Interviewer: What surface does the binder cover on this DUF6985 domain-containing protein from Ruminococcus?

The target sequence is MENKIFRNGDIVTDSVLGDEIEIYVPHENVSGEYINKCVRHLIDMPEDTLSAICEAAKRYCLFFIELCRDAAGERFDPSDFPPVDKTTPAGEMFRYFNISTVEFEVPKNADIPALNLSGGCEWEPEHGIQICILGDKLVYLGGFEGNSPWDKYDPDDDWNFANV

The starting 82-residue minibinder is MDRDKEYLRRLAARIQFIKPLFGPNMSEDQRVEFSPLESFLITLTNMMEYGDYDDDDMKKQLKLLNKLVKKFIKKFLKERRR

A model of the two together, with the target as the first chain:
């Protein structure tokens, strides 16, 4: 465990966010030492970060259900969506999404682990879910848009559910 | 490399979702406003499938289109809630 070197195409199996998370490294300039630091952070993610992810996932789910209800009107079918409402405990959101990929790009600061996670979710199966974490901070959660943990995020972006 | 092209295809597929969801309930004015976004998506999709394109330029164009679609959705929802 401590001396394993993770590289492009390896599978992480010890994260609560997904059963089999594939490592994707698009550029060869990312050091193995940095990748291992990030994988350890993915496995040992702080509880407060996990809680923020669950709360943001719930906001994403509720937003998308309401968007579909407003768009479809009388054609809206609640059975197409997970049974999530305002009273649903945020921790139950793990039942409805699954991370399958983590991407590692060249870090702007190698002292800070950064995670670019993507996968599927039951409320948005075609667009899925993307989660960007910088250190312990959730900086983006929403549909897949090709974002990066190192990006600058607008605190007024209604489509970034990491915003409170 | 193949993953980079898959990323672009996933971003394009996200944008294609809009028409079946919103189309049945658009007003005529909303359809006129949406039509250029649909044409833009079709153009980019055809370029990805058959054309010669720069990956960075394509990514920028798809992100721009995504931003415009989000703006349209926000306006559409405001008008339905009146």

Designer: It spans a largely hydrophobic helical patch, with target Phe64, Leu67 and Ala71, and neighbouring acidic loops bearing His127, Phe144 and Trp159. The binder meets them with its first and third helices and a loop. All structures and binding outcomes here are predicted, with nothing measured.

Interviewer: Take A13Y. Binder Ala13, in helix 1, just brushes target His127.

Designer: Computed binding is about level, so the starting sequence remains the working design. The tyrosine lies against target Glu126 and His127, but extra contact there apparently adds little.

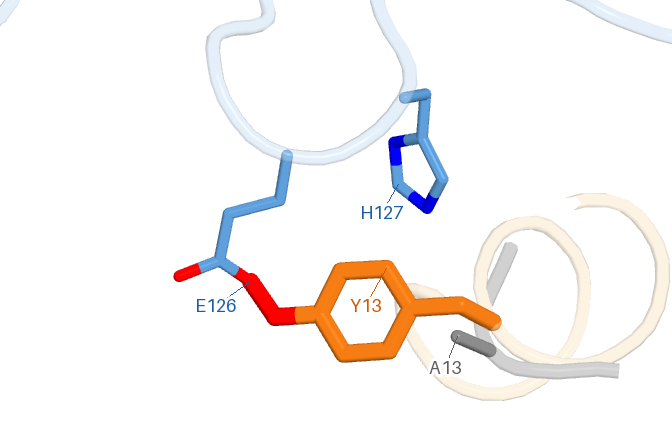
A13Y beside target Glu126 and His127, with the old side chain gray, the new one orange and target residues blue. Here and below, any dashes link polar atoms that lie close in one sampled model; the text follows the consensus of the predictions, so the two can differ.

Interviewer: What about Y7K+L77P? Binder Tyr7 grazes target Phe144, Glu145 and Gly146, while Leu77, in helix 3, rests on target Leu67 and Asp70.

Designer: That is a predicted loss, and the model cannot place the binder reliably. Proline probably disrupts the helix, though losing the aromatic ring may also matter.

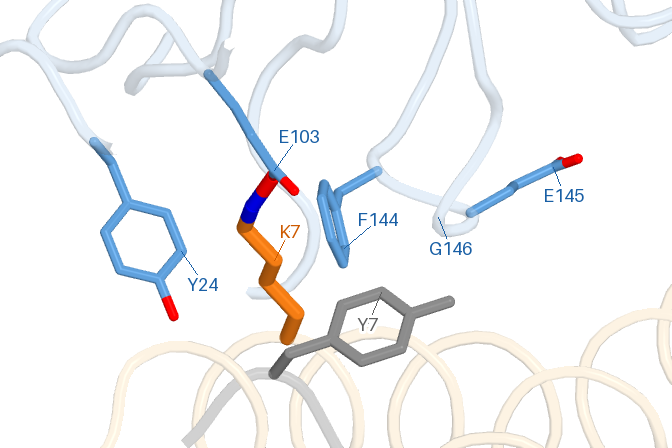
Y7K with target Tyr24, Glu103, Phe144, Glu145 and Gly146.

Interviewer: And R80Y? Binder Arg80, near the end of helix 3, hydrogen-bonds to the backbone of target Asp70.

Designer: It scores below the working design, with an uncertain pose. A rigid, bulky ring may fit poorly there.

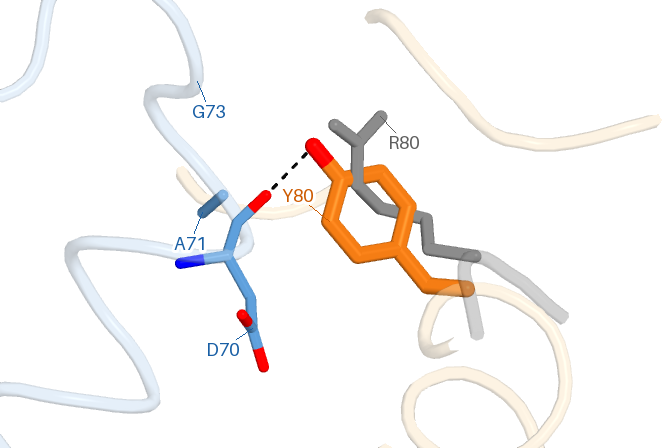
R80Y with target Asp70, Ala71 and Gly73.

Interviewer: Consider R3Y+K70A+R81Q. Binder Arg3 has no lasting contact. Lys70 pairs with target Glu145 and leans on Trp159, and binder Arg81 pairs with target Asp70.

Designer: Computed binding goes down sharply, and no dependable pose emerges. Removing salt bridges to an acidic surface is a plausible cause, but the mutations cannot be separated.

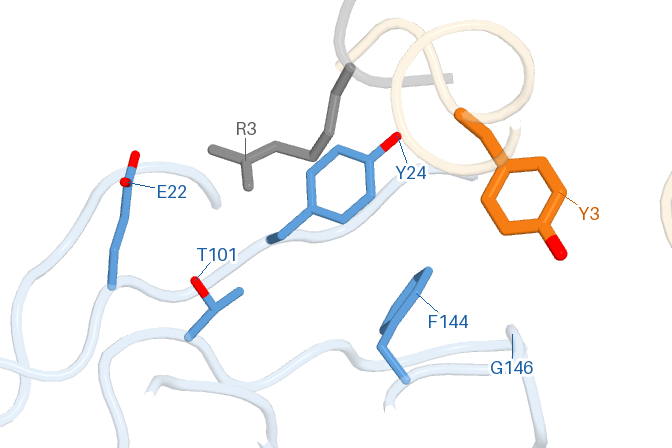
R3Y, laid onto the earlier design's pose, with target Glu22, Tyr24, Thr101, Phe144 and Gly146.

Interviewer: How does K70G+L77M fare? It replaces that same lysine and the binder leucine covering target Leu67.

Designer: It is far less likely to bind, by the model, and its placement is unclear. Both designs lacking binder Lys70 fall steeply, suggesting that its charge and long chain matter. Glycine may also loosen the helix, and methionine's part is unknown.

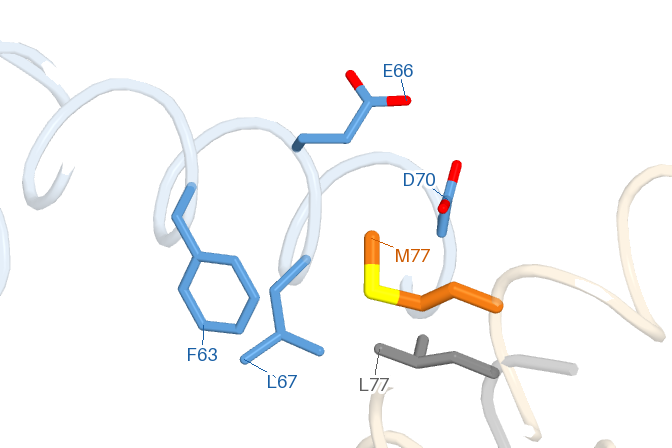
L77M with target Phe63, Glu66, Leu67 and Asp70.

Interviewer: What if R80V replaces the binder arginine that bonds to target Asp70's backbone?

Designer: The prediction hardly moves, and the working design stays. Valine sits against target Asp70, while binder Leu77 loses touch with it. The hydrogen bond seems dispensable, so tyrosine's trouble was more likely its shape.

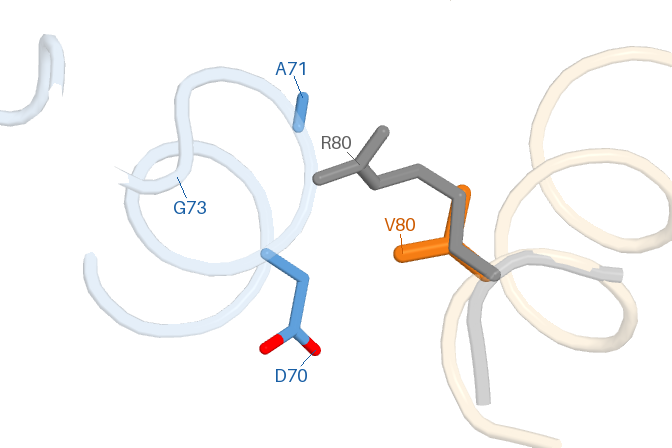
R80V with target Asp70, Ala71 and Gly73.

Interviewer: Now Y7F+K59H. Binder Tyr7 skims the target's Phe144 loop, and Lys59, in helix 3, has no regular partner.

Designer: This is a large predicted gain and becomes the working design. Binder Phe7 settles against target Glu145 and Gly146, which His59 just reaches. Binder Arg3 gains a salt bridge to target Glu105, and Arg10 a bond to target Gly119's backbone, while binder Arg14 lets go of target Glu145. Dropping the hydroxyl may let the ring sit closer, but neither mutation appears alone.

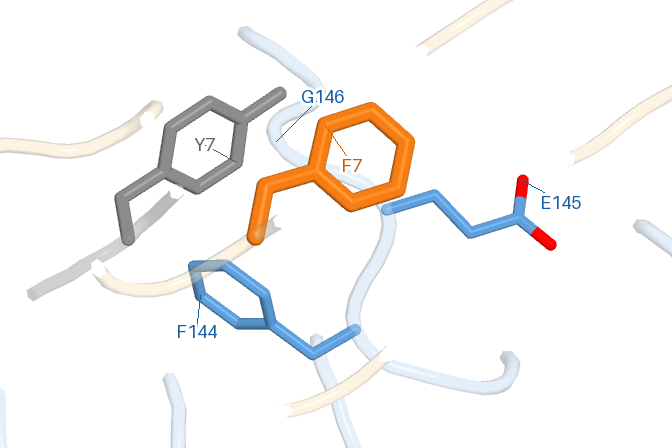
Y7F, with the old binder laid onto the new pose, beside target Phe144, Glu145 and Gly146.

Interviewer: What does R10K do? Binder Arg10 bonds to the backbones of target Gly119 and His127, and lies against His127 and Phe144.

Designer: It is predicted to impair binding severely. Lysine still touches both rings, but bonds to target Glu126's backbone instead of Gly119's. Binder Arg14 also switches from target Glu124 to Glu145. Arginine's broad, flat tip may organize this region in a way that charge alone cannot.

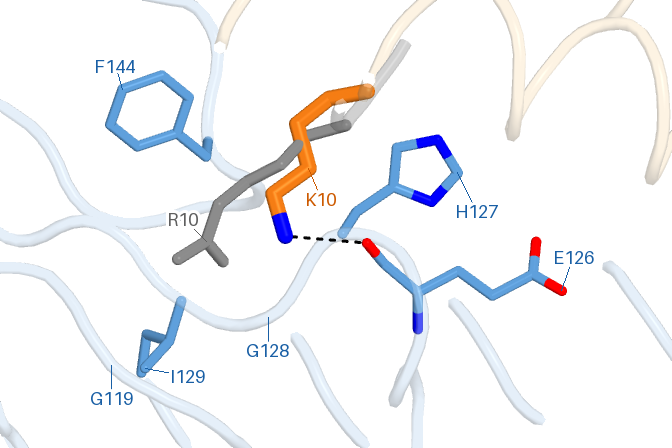
R10K with target Gly119, Glu126, His127, Gly128, Ile129 and Phe144.

Interviewer: And L11N? Binder Leu11 only glances off target His127.

Designer: Computed binding drops a long way. Asparagine makes no persistent contact, and binder Arg10 and Arg14 lose target Gly119 and Glu124, respectively. The effect looks indirect: leucine, which favors helices more, may help position those arginines.

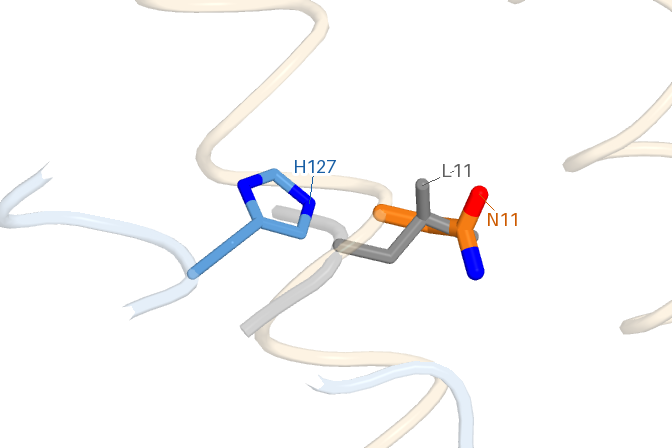
L11N beside target His127.

Interviewer: Take R10K+D55E, changing the binder arginine against target His127 and Phe144, plus Asp55, a helix 3 residue without steady contacts.

Designer: It scores far below the working design. Binder Glu55 finds no partner, Lys10 bonds to target Glu126's backbone, and binder Arg14 again leaves target Glu124. R10K seems enough to explain it.

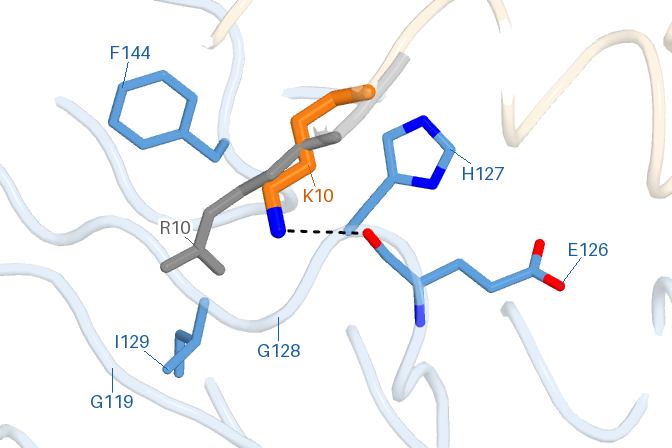
R10K with target Gly119, Glu126, His127, Gly128, Ile129 and Phe144.

Interviewer: What about E6I+R10K+N25R? Binder Glu6 and Arg10 both touch target Phe144, and Asn25, in the binder's loop, bonds to target Ala71's backbone.

Designer: The predicted loss is large. Binder Ile6 keeps target Phe144, and Arg25 reaches the backbones of target Ala71 and Ala72. But the familiar shifts at binder positions 10 and 14 return, so R10K may mask whatever the others do.

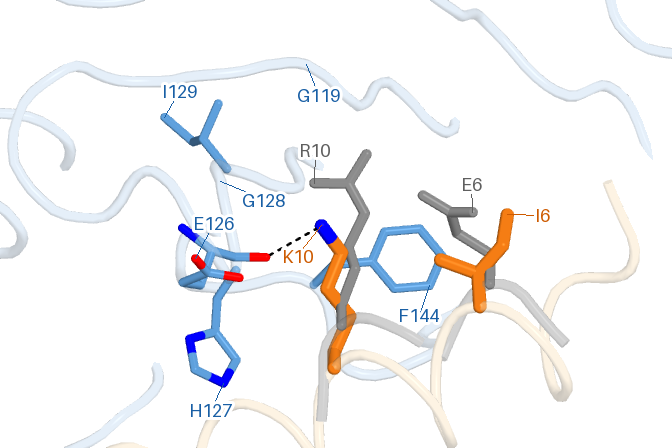
R10K and E6I with target Gly119, Glu126, His127, Gly128, Ile129 and Phe144.

Interviewer: And R10K+R14F? Both binder arginines bond to target His127, and Arg14 also pairs with target Glu124 and touches Trp159.

Designer: Computed binding is roughly unchanged, so neither is carried forward. Binder Lys10 still lies against target His127 and Phe144, while Phe14 meets target Phe64, Glu124 and His127. Since R10K alone is so costly, R14F evidently compensates, perhaps through ring packing that depends less on a precise polar network.

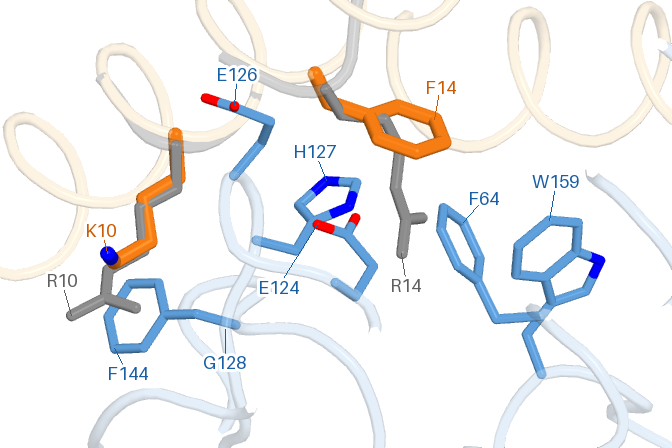
R14F and R10K with target Phe64, Glu124, Glu126, His127, Gly128, Phe144 and Trp159.

Interviewer: Consider L11N+N25R, at the binder leucine grazing target His127 and the asparagine bonded to target Ala71.

Designer: The model finds it much less likely to bind and offers no trustworthy pose. L11N is damaging by itself, so this says little about N25R.

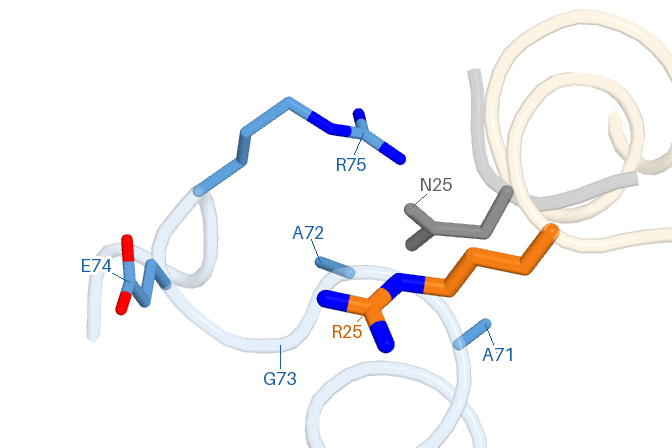
N25R with target Ala71, Ala72, Gly73, Glu74 and Arg75.

Interviewer: How about K67D? Binder Lys67, in helix 3, has no consistent target contact.

Designer: Computed binding goes up, making this the working design. The aspartate has no partner either, though binder Phe7 now meets target Phe144 and Leu21 meets target Ala71. It may steady a lysine-rich helix, but no direct contact explains the gain.

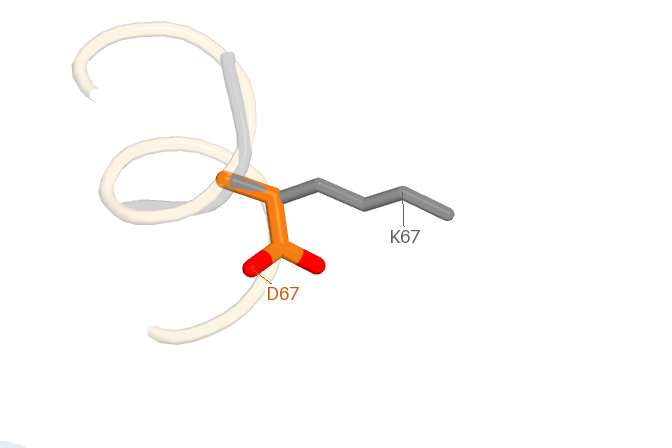
K67D, with no target residue close enough to be drawn.

Interviewer: With that in place, what does R10K do to the binder arginine bridging target Gly119 and His127?

Designer: It again brings a heavy predicted loss. Lysine bonds to target Glu126's backbone, and binder Phe7 slips off target Phe144. With arginine at binder position 14, lysine seems a poor substitute here.

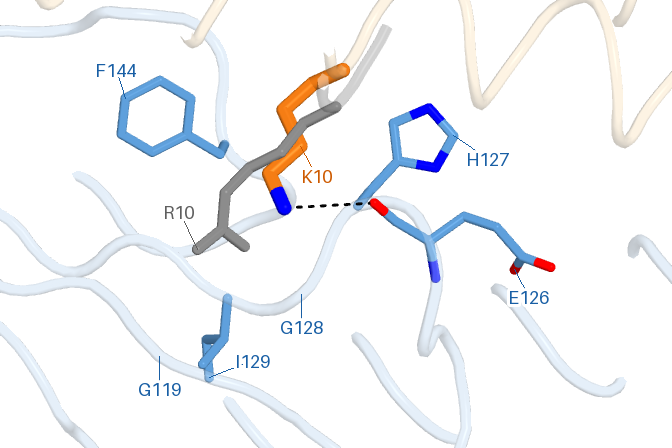
R10K with target Gly119, Glu126, His127, Gly128, Ile129 and Phe144.

Interviewer: What about E6I+N25R+R80V? Binder Glu6 touches target Phe144, while Asn25 and Arg80 bond to the backbones of target Ala71 and Asp70, respectively.

Designer: Together they are predicted to improve binding, and all join the working design. Binder Ile6 offers target Phe144 a hydrophobic neighbour, and Arg25 bonds to both backbones, perhaps replacing Arg80, since Val80 makes only faint contact. Binder Arg10 trades target Gly119 for Glu126, so the Gly119 bond appears optional. No single mutation can take the credit.

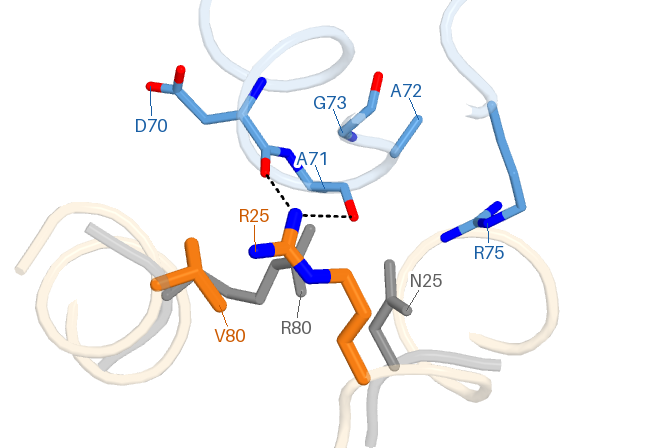
N25R and R80V with target Asp70, Ala71, Ala72, Gly73 and Arg75.

Interviewer: And L21D? Binder Leu21, in helix 1, nestles against target Cys68, Ala71 and Ala72, and its backbone bonds to target Arg75.

Designer: The design scores well below the working one, a large drop. Aspartate keeps only the backbone bond, and binder Phe17 loses target Phe64. A charge on this hydrophobic patch probably sacrifices packing and is costly to shield from water.

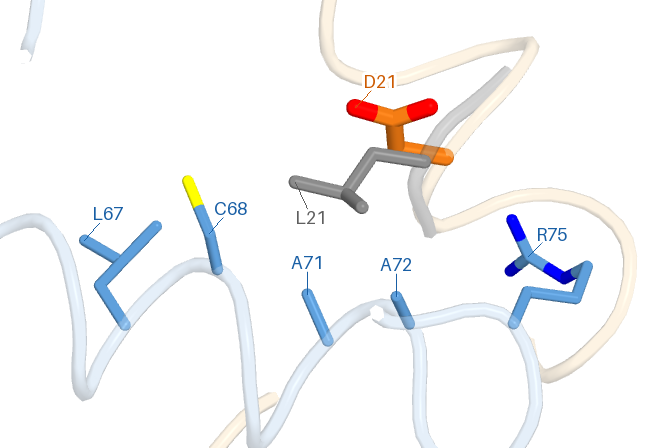
L21D with target Leu67, Cys68, Ala71, Ala72 and Arg75.

Interviewer: What happens with L11N+R14F? Binder Leu11 now has no steady contact, while Arg14 engages target Glu124, His127 and Trp159.

Designer: The prediction is essentially a tie, and the working design stands. Binder Asn11 hydrogen-bonds to target His127, and Phe14 lies against target Phe64, Glu124, Glu126 and His127. Phenylalanine may again be offsetting a harmful neighbour, though the background has changed since L11N appeared alone.

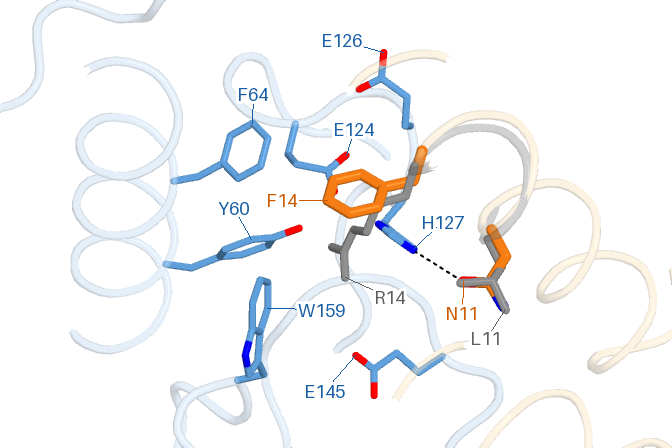
R14F and L11N with target Tyr60, Phe64, Glu124, Glu126, His127, Glu145 and Trp159.

Interviewer: Which design comes out best overall?

Designer: The one carrying E6I+Y7F+N25R+K59H+K67D+R80V. It is far more likely to bind than the start, by the model, and its interface is confidently predicted.

Its sequence is MDRDKIFLRRLAARIQFIKPLFGPRMSEDQRVEFSPLESFLITLTNMMEYGDYDDDDMHKQLKLLNDLVKKFIKKFLKEVRR

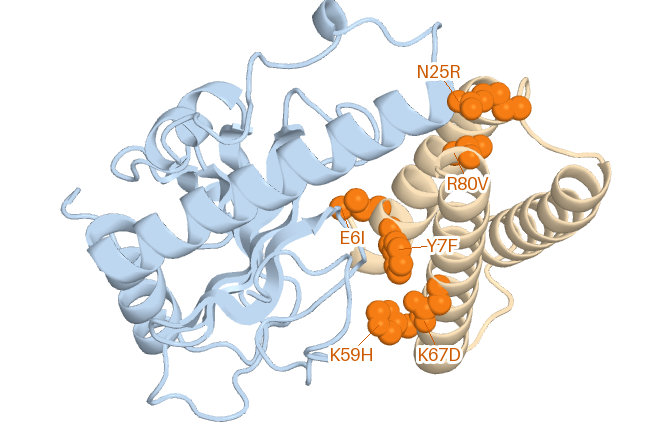
The final complex, with the target pale blue, the binder pale orange and side chains that differ from the start as orange spheres.

Interviewer: So what does this target want from a binder?

Designer: The predictions favor hydrophobic side chains at binder positions 17, 21, 22, 73 and 77 over the target's helical patch, and Ile6 and Phe7 beside target Phe144. Around target His127, they favor binder Arg10 and Arg14, with Leu11 alongside. Phenylalanine at 14 is tolerated in the combinations seen.

At the edges, the modelled interface uses positive charges: binder Arg3 for target Glu103 and Glu105, Lys70 for target Glu145, Lys74 for target Asp158 and Arg81 for target Asp70. Binder Arg25 supplies backbone hydrogen bonds. More positive charge is not always favored, as aspartate is preferred at binder position 67.

The predictions argue against aspartate at binder position 21, tyrosine at 80, and lysine at 10 or asparagine at 11 while Arg14 remains. Less certainly, since these come only in combinations, they discourage proline or glycine in helix 3 and removing binder Lys70.